The target is a cupin domain-containing protein from Granulicella, or possibly one domain of it. Its site combines strands, loops and a short helical stretch, with exposed aromatics and prolines among charged side chains.

Target sequence: MTADEVKKLLSLQPHPREGGWYVRTWKAPEWVAVDERYDGPRRTSTAIYYLLEPATFSEMHTLQSDEIFHHYLGDAVEMLQLFANGSTQVTVIGKDIAAGQKLQHVVQRGVWQGSRLLKPAGWALLGCTVSPGFEFVDYQDASAEELIAKWPGEAERVRALTNR

Starting design, a 64-residue minibinder: FDFHALGIKLNQKEAAEGKKIAGVLYEKYSKDEKLKKIILDLRDFAADQFEQAVFDDFEEEKNR

Predicted structure:
């Protein structure tokens, strides 16, 4: 099965900001009252399919809500996380659990995250769930220079995962 | 109510204002279950329009 076949079968579309290909698969019918981090109430959860290929990456960004990544099909994904305390983490999301790859991975709200295929070949299909549910106003990106100023030890990965 | 069926398209500023108005209405009327549902449907529509408007503006800038 090719990436193009997956795009057609799941009706994926390009993500103009984050990169990659996605479709929203869930908007919960129930709403939750939230705090001042949000501009208003949110759905209890939202979910997408998310596909990466060698030519695309998920740009470095934060969200106002926690996000859970699920590895569904294809190859392993490398995720860089940058934490407010100055620490960083690289996580491999994939199917090889014997090698320590994660089938499921949580990114807590406010943590900078960016992702690409672990190897420059193949494709990966992820599920991403967000609780409280995602609205685009919750999405924040940054330039490579802004992130490198705070996390200089990850300069190379940050440059590879930013568009400006 | 299905605001998406009305065929209305908002720019970023209009959608943000729509979300703000829905927020004010929610604060005042959320204990009325009928009004609460309509207010949340309006809020949801405005949020979807904001996202689409941001994407449309981004595509327009990229093509300049």
């Amino acid at each position: 099965m090719t990436a193009d076949e997956v795009k057609k079968l799941l009706s994926l579309q390009p993500h103009p900001r984050e990169g990659g290909w996605y479709v929203r698969t869930w908007k919960a019918p129930e709403w939750v009252a939230v705090d001042e981090r949000y501009d208003g109430p949110r759905r209890t959860s939202t979910a997408i399919y998310y596909l990466l290929e060698p030519a695309t990456f998920s740009e470095m960004h934060t969200l106002q809500s926690d996000e859970i990544f699920h590895h569904y099909l294809g190859d392993a994904v490398e995720m860089l996380q940058l934490f407010a305390n100055g620490s960083t983490q690289v996580t491999v999301i994939g199917k090889d659990i014997a090698a320590g790859q994660k089938l499921q991975h949580v990114v807590q709200r406010g943590v900078w995250q960016g992702s690409r295929l672990l190897k420059p070949a193949g494709w990966a299909l992820l599920g991403c769930t967000v609780s409280p549910g995602f609205e685009f106003v919750d999405y924040q990106d940054a330039s490579a220079e802004e992130l490198i100023a705070k996390w200089p030890g990850e300069a190379e990965r940050v440059r590879a995962l930013t568009n400006r | 109510f299905d605001f998406h069926a009305l065929g209305i398209k908002l720019n970023q500023k209009e959608a943000a204002e729509g979300k703000k108005i829905a927020g004010v209405l929610y604060e005042k009327y959320s204990k009325d279950e009928k009004l609460k549902k309509i207010i949340l449907d309006l809020r949801d529509f405005a949020a979807d329009q904001f996202e689409q408007a941001v994407f449309d503006d981004f595509e327009e800038e990229k093509n300049r």

All structures and binding changes here are computed predictions, and none has been confirmed by measurement. The binder meets the target mainly through its second helix. Edits always refer to binder residues, and each variant is made from the best design so far, initially the starting design.

## Variant 1

The edits are Asp48→Phe and Phe55→Asn. Asp48 forms a salt bridge with target Lys27, while Phe55 rests against target His15, Pro16, Arg17 and Phe136. The pair seems to diminish predicted affinity sharply. No reliable binding arrangement emerges, plausibly because a charge pair and a broad hydrophobic contact disappear together.

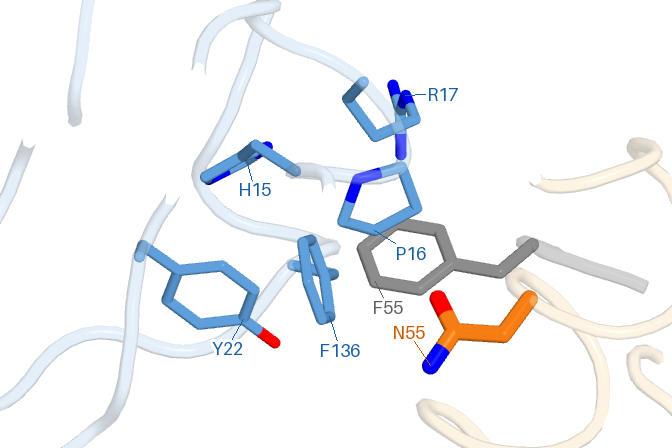
Phe55→Asn near target His15, Pro16, Arg17 and Phe136, with the old side chain gray, the new one orange and target residues blue. These views use one predicted model apiece and draw its polar contacts as dashes; some don't hold up in repeat predictions, and the text doesn't count them.

## Variant 2

Val54→Trp and Phe55→Ser replace two residues touching target Phe136. Owing to these edits, the modelled complex weakens greatly and has no dependable placement. Serine probably leaves the aromatic patch uncovered, and tryptophan may be too bulky next door.

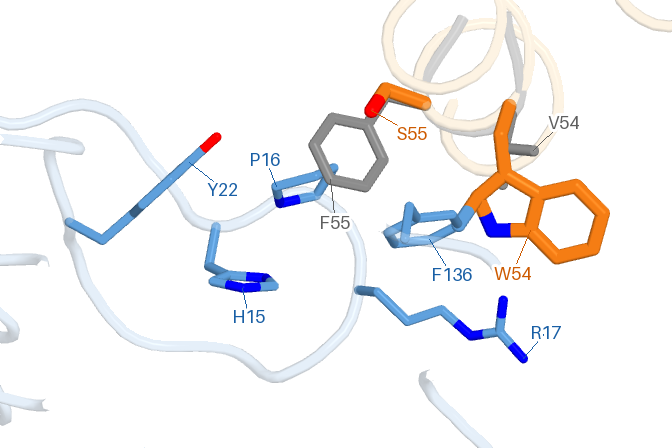
Val54→Trp and Phe55→Ser near target Pro16, Arg17 and Phe136.

## Variant 3

Next come Leu40→Met and Arg43→Asp. Leu40 touches target Trp31. Binder Arg43 pairs with target Asp39 and Glu135 and lies against Gly40 and Pro41, but also approaches the target's positive Arg42. The predicted affinity far exceeds that of the starting design, and both edits carry forward.

Met40 reaches target Pro41 as well as Trp31. Binder Lys19 switches from target Asp39 to Glu135, near Arg42, and binder Phe50 gains contact with target Phe136. Asp43 itself sits close to the like-charged Glu135, so the benefit may come from removing a long side chain and letting the interface resettle, though neither edit is tested alone.

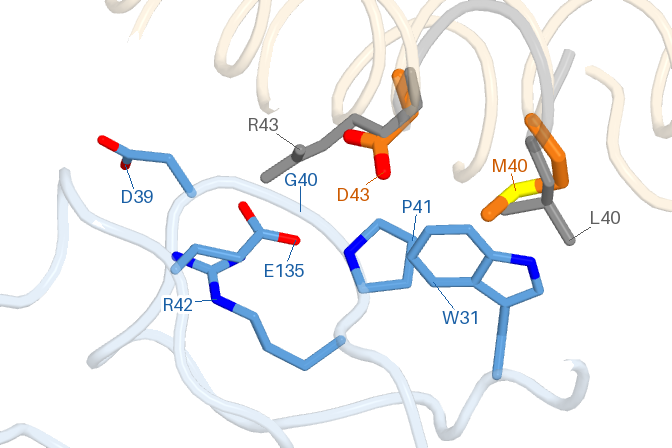
Leu40→Met and Arg43→Asp near target Trp31, Asp39, Pro41, Arg42 and Glu135.

## Variant 4

Ile8→Leu, in a loop, and Gln12→Lys, in the first helix, change residues with no lasting target contact. They seem to leave predicted affinity intact and are not kept. The replacements also stay clear of the target, which probably explains the indifference.

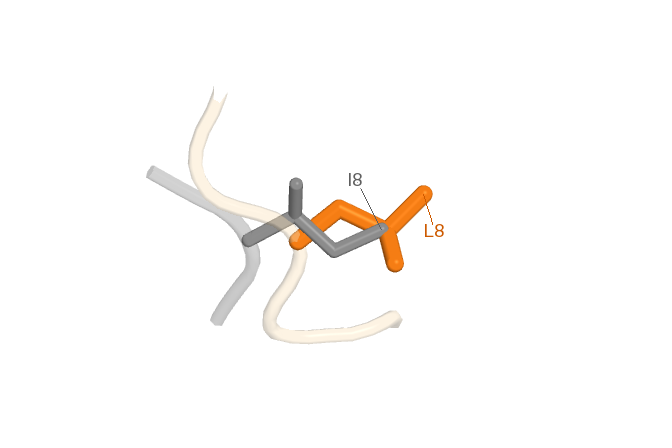
Ile8→Leu, with no target residue close enough to draw.

## Variant 5

The edits are Lys20→Asn and Phe50→Met. Lys20 leans on target Asp39, and Phe50 covers target Phe136 and Val137. With these changes, the modelled complex weakens greatly. Its geometry is too uncertain to read contacts from, but methionine may be a poor substitute for a flat ring, and asparagine may fall short of Asp39.

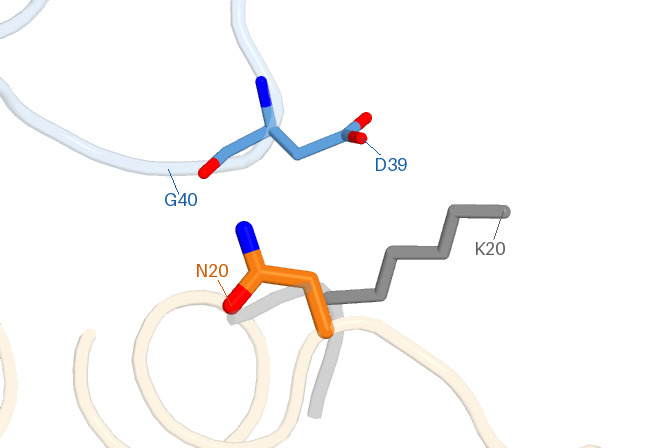
Lys20→Asn near target Asp39 and Gly40, with the variant laid onto the earlier design's pose.

## Variant 6

Phe50→Tyr alters the ring on target Phe136 and Val137, while Phe55→Ile replaces one now touching target Gln13, Pro16, Tyr22 and Phe136. Predicted affinity roughly equals that of the best design so far, which stays. Tyr50 keeps both partners, whereas Ile55 retains only Pro16. Apparently a smaller hydrophobic side chain can serve at 55, at least alongside Tyr50.

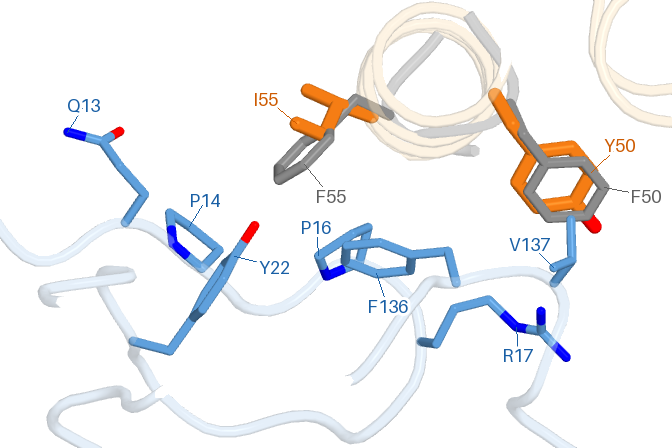
Phe50→Tyr and Phe55→Ile near target Pro16, Tyr22, Phe136 and Val137.

## Variant 7

Asp43→Ala removes the negative charge near target Glu135, and Phe50→Tyr again changes the ring on target Phe136 and Val137. The edits seem to leave predicted affinity intact and are not adopted. Tyr50 holds its contacts, Ala43 just grazes target Pro41, and binder Lys19 gains a hydrogen bond to that proline's backbone. This suggests position 43 need not be acidic.

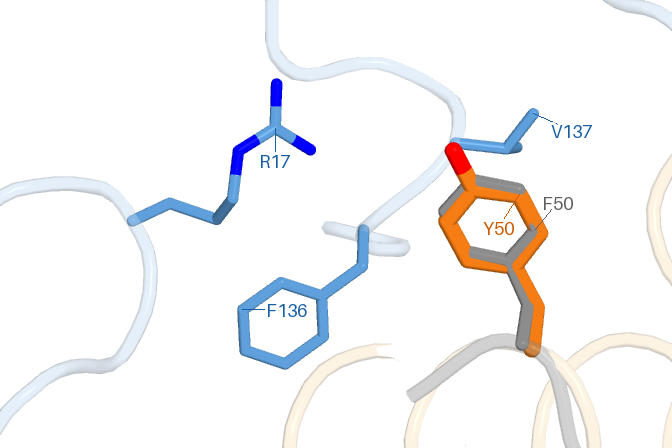
Phe50→Tyr near target Arg17, Phe136 and Val137.

## Variant 8

Here the edits are Asp43→Met, near target Glu135, and Phe58→Ile, where the ring lies on target Pro14 and Pro16. Owing to the pair, the modelled complex weakens greatly. Met43 contacts target Trp31 and Pro41, while binder Met40 loses Pro41. Ile58 touches target Pro16 and Arg17, both of which binder Val54 loses. Crowding at 43 and the missing ring at 58 are both plausible causes.

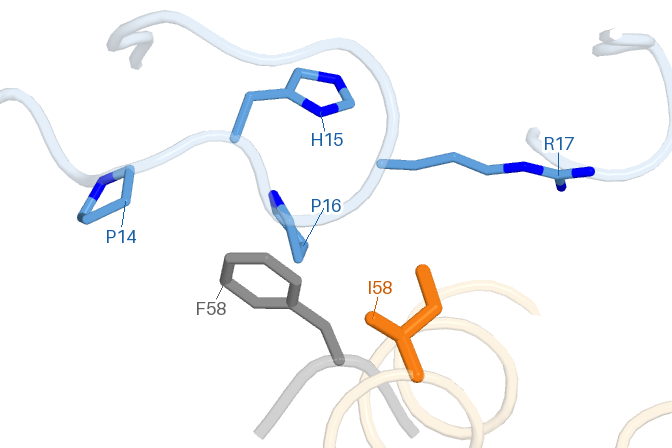
Phe58→Ile near target Pro14, Pro16 and Arg17.

## Variant 9

Phe50→Tyr, on target Phe136 and Val137, now accompanies Phe58→Leu, on target Pro14 and Pro16. Predicted affinity trails far behind that of the best design so far. Leu58 trades Pro14 for Arg17, and binder Val54 and Phe55 both lose target Phe136. Since Tyr50 keeps its contacts and is tolerated in two other variants, suspicion falls on Leu58. Aromatic faces stack well on proline rings, which leucine may not reproduce.

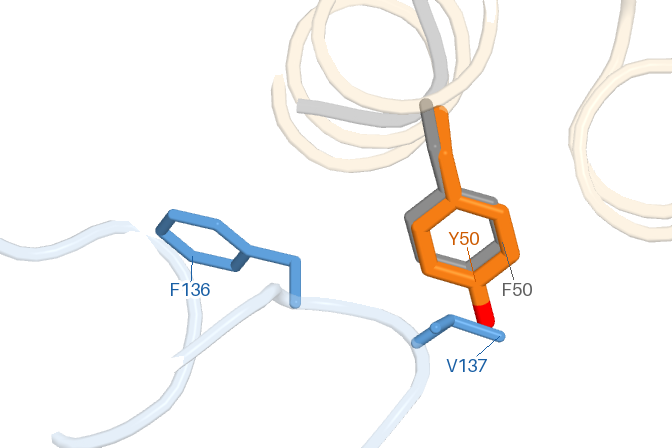
Phe50→Tyr near target Phe136 and Val137.

## Variant 10

Met40→Leu restores the original residue at a position touching target Trp31 and Pro41, and Ala46→Leu enlarges one with no regular target contact. The pair seems to enhance predicted affinity, and both edits carry forward.

Leu40 keeps both partners, Leu46 stays off the target, and binder Ala47 regains a contact with target Glu135 that it has in the starting design. These contacts explain little. Leu46 might steady the binder's own fold, but its effect is not isolated.

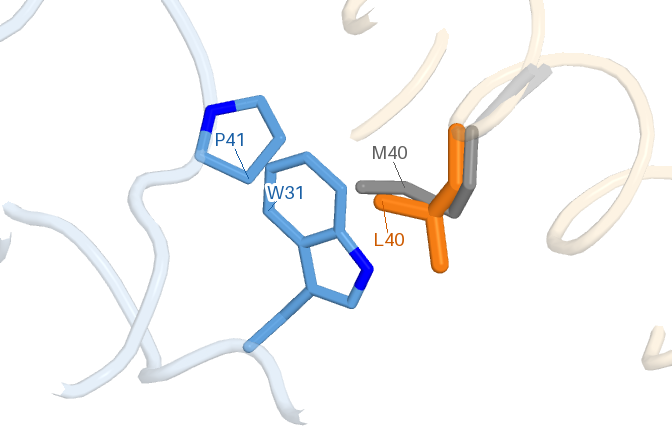
Met40→Leu near target Trp31 and Pro41.

## Variant 11

Lys20→Arg changes the residue against target Asp39, and Asp43→Asn neutralizes the one now touching target Pro41 near Glu135. The modelled complex stays about as strong as before, so neither is kept. Asn43 hydrogen-bonds to the Pro41 backbone, while Arg20 only brushes Asp39. A small gain and loss may cancel, or both may matter little.

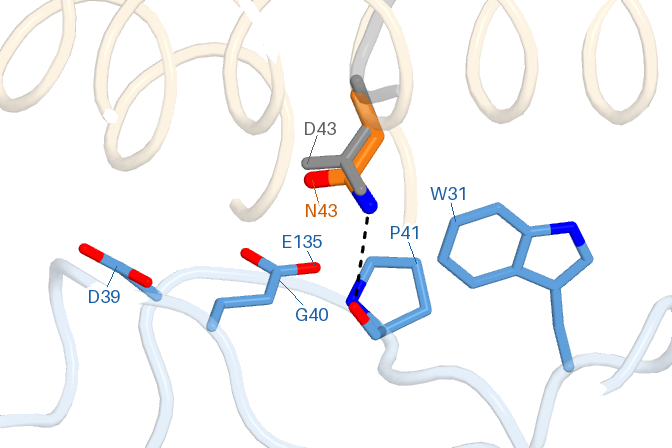
Asp43→Asn near target Gly40, Pro41 and Glu135.

## Variant 12

The edits are Phe50→Leu and Glu51→Arg. Phe50 covers target Phe136 and Val137, while Glu51 touches Phe136 and forms a salt bridge with target Arg24. Predicted affinity falls far below that of the best design so far. Leu50 keeps its partners, but Arg51 puts positive charge beside Arg24, and binder Phe55 loses Phe136. Turning attraction into repulsion is the likeliest cause, though the lost ring may contribute.

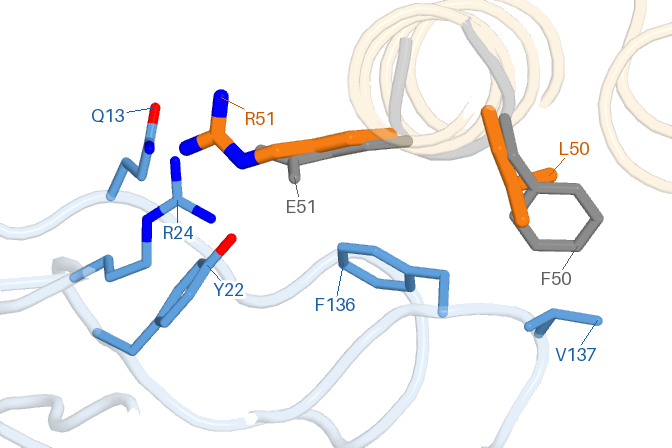
Phe50→Leu and Glu51→Arg near target Arg24, Phe136 and Val137.

## Variant 13

Asp57→Glu and Asn63→Arg alter second-helix residues that have no persistent target partner. They seem to leave predicted affinity intact and are not retained. Neither replacement finds a partner either, so these positions probably contribute little to the interface.

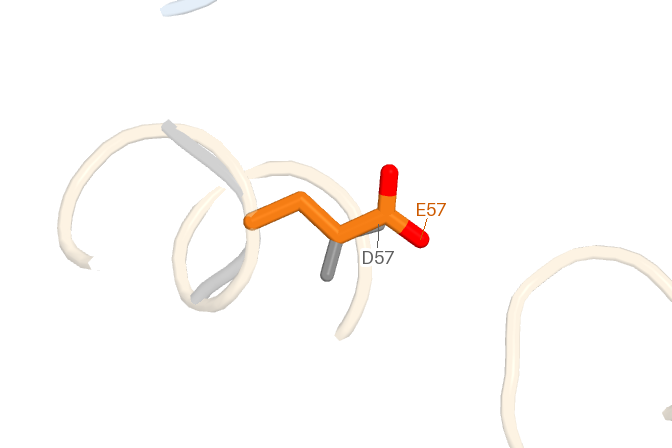
Asp57→Glu, with no target residue near enough to show.

## Variant 14

Lys20→Gly removes the side chain against target Asp39, and Asp43→Lys reverses the charge beside target Pro41 and Glu135. Owing to these edits, the modelled complex weakens greatly.

Gly20 hardly reaches Asp39. Lys43 looks well connected, forming salt bridges with target Asp39 and Glu135 and a hydrogen bond to the Pro41 backbone, but it approaches target Arg42, much as the original arginine does. That repulsion, crowding, or glycine loosening the first helix could outweigh the added contacts.

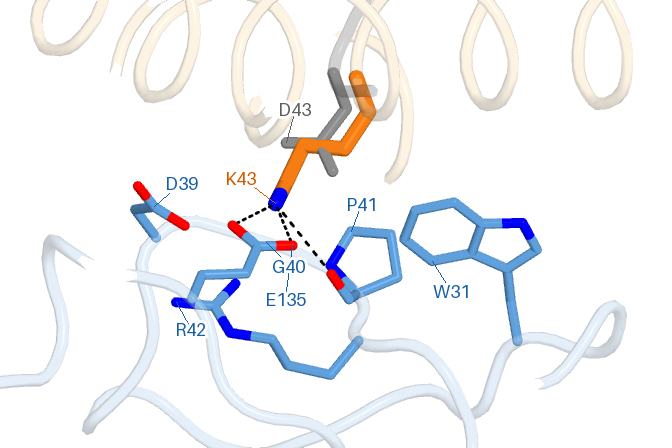
Asp43→Lys near target Trp31, Asp39, Pro41, Arg42 and Glu135.

## Variant 15

Lys19→Ser replaces a residue paired with target Glu135 near Arg42, and Phe55→Ser removes the ring on target Gln13, Pro16, Tyr22 and Phe136. Predicted affinity trails that of the best design so far by a wide margin, with no trustworthy docked structure. This fits a need for hydrophobic bulk at 55, although the missing salt bridge could also matter.

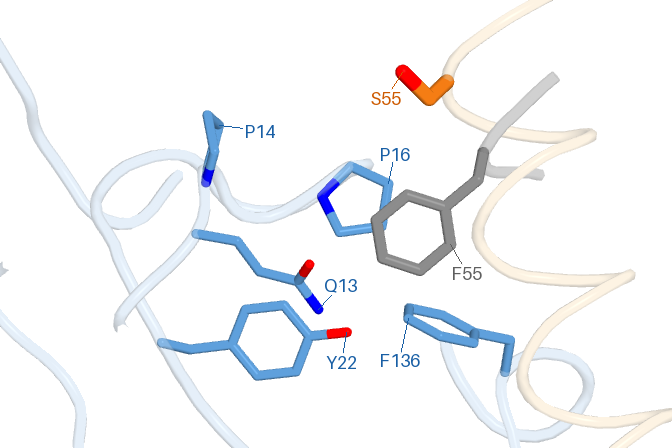
Phe55→Ser near target Gln13, Pro16, Tyr22 and Phe136.

## Variant 16

The edits are Asp44→Glu and Glu51→Leu. Asp44 pairs with target Lys27 and target Arg43 and touches Trp31, while Glu51 contacts target Arg24 and Phe136. The combination seems to diminish predicted affinity. Glu44 keeps both salt bridges but loses Trp31, and Leu51 keeps only Phe136. Binder Asp48 also loses target Lys27, so the cost may reflect a disrupted network of charge pairs.

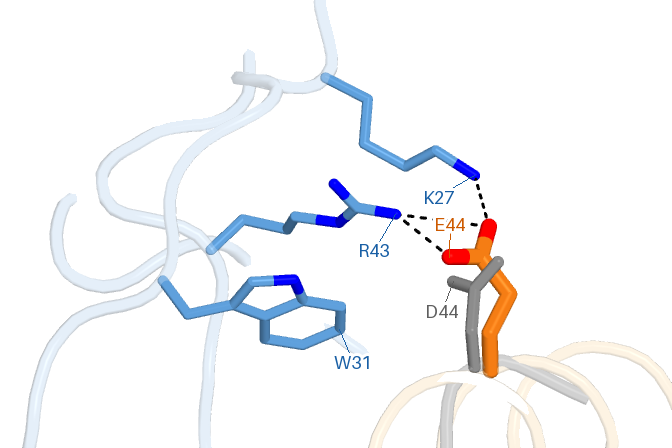
Asp44→Glu near target Lys27, Trp31 and Arg43.

## Variant 17

Glu51→Arg changes the partner of target Arg24, and Phe55→Ser replaces the ring spanning target Gln13, Pro16, Tyr22 and Phe136. With both, the modelled complex weakens greatly. Arg51 touches Phe136 without a salt bridge, Ser55 scarcely meets Pro16, and binder Asp48 loses target Lys27. Charge pairing and hydrophobic cover probably both suffer.

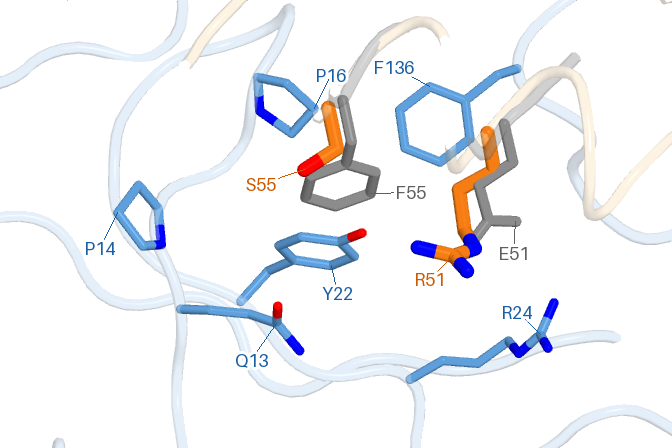
Glu51→Arg and Phe55→Ser near target Pro16, Tyr22, Arg24 and Phe136.

## Variant 18

Tyr26→Ser shortens a first-helix residue resting on target Pro41, and Glu51→Trp replaces the acid contacting target Arg24 and Phe136. Predicted affinity is far lower than that of the best design so far, and no convincing complex forms. Tryptophan cannot supply the salt bridge and may crowd the site, while serine presumably gives up the proline contact.

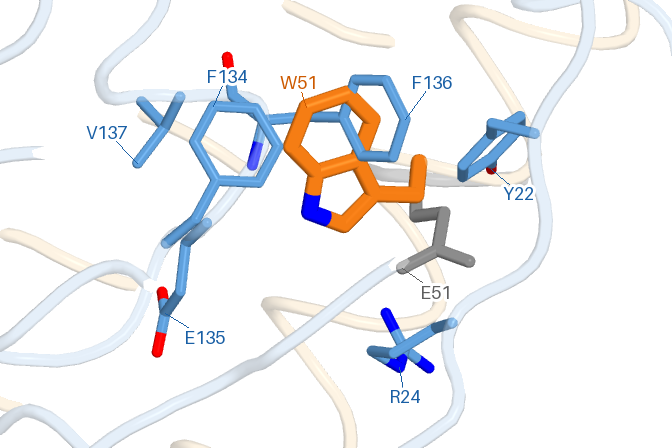
Glu51→Trp near target Arg24 and Phe136, with the variant laid onto the earlier design's pose.

## Variant 19

Leu40→Tyr changes the residue on target Trp31 and Pro41, and Ala47→Gly strips the methyl group touching target Glu135. The pair seems to diminish predicted affinity. Tyr40 keeps both partners, but Gly47 makes only marginal contact. Glycine may destabilize the helix, or tyrosine may fit less snugly.

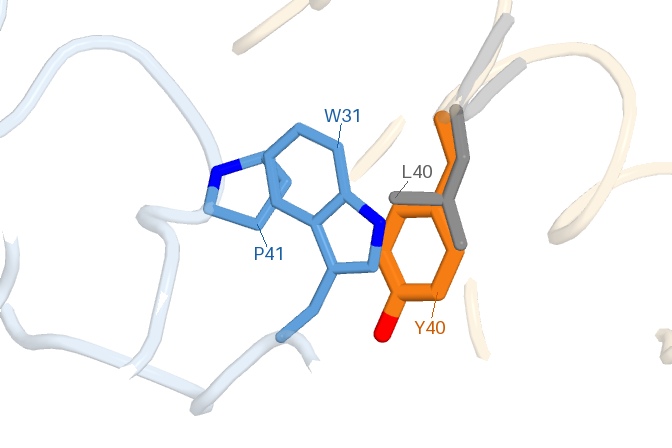
Leu40→Tyr near target Trp31 and Pro41.

## What this target wants

The best design overall is variant 10, which differs from the start only by Arg43→Asp and Ala46→Leu and is predicted to bind far better.

Final sequence: FDFHALGIKLNQKEAAEGKKIAGVLYEKYSKDEKLKKIILDLDDFLADQFEQAVFDDFEEEKNR

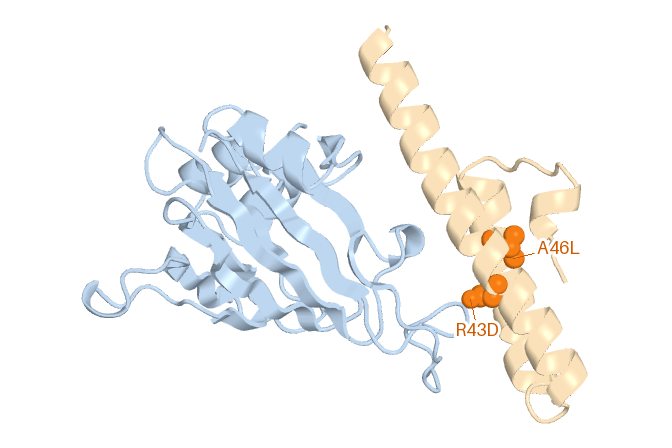
The final complex, with the target pale blue, the binder pale orange and side chains that differ from the start as orange spheres.

Because the edits come in pairs, preferences at single positions remain inferences. The predictions favor hydrophobic cover over the target's Pro14, Pro16, Tyr22, Phe136 and Val137. That means phenylalanine or tyrosine at binder position 50, valine at 54, phenylalanine or possibly isoleucine at 55, and phenylalanine at 58.

They also favor acids facing the target's basic residues: binder Asp44 against target Lys27 and Arg43, Asp48 against Lys27, and Glu51 against Arg24. Around target Trp31, Asp39, Pro41 and Glu135, they favor keeping binder Lys19, Lys20, Tyr26, Leu40 and Ala47, with Leu46 away from the interface. Position 43 does best with a short side chain such as aspartate, asparagine or alanine.

The changes to avoid, going by the poorer predictions, are long side chains at 43, loss of the acid at 51, small polar residues at 55, nonaromatic residues at 50 or 58, and glycine in the contacting helices.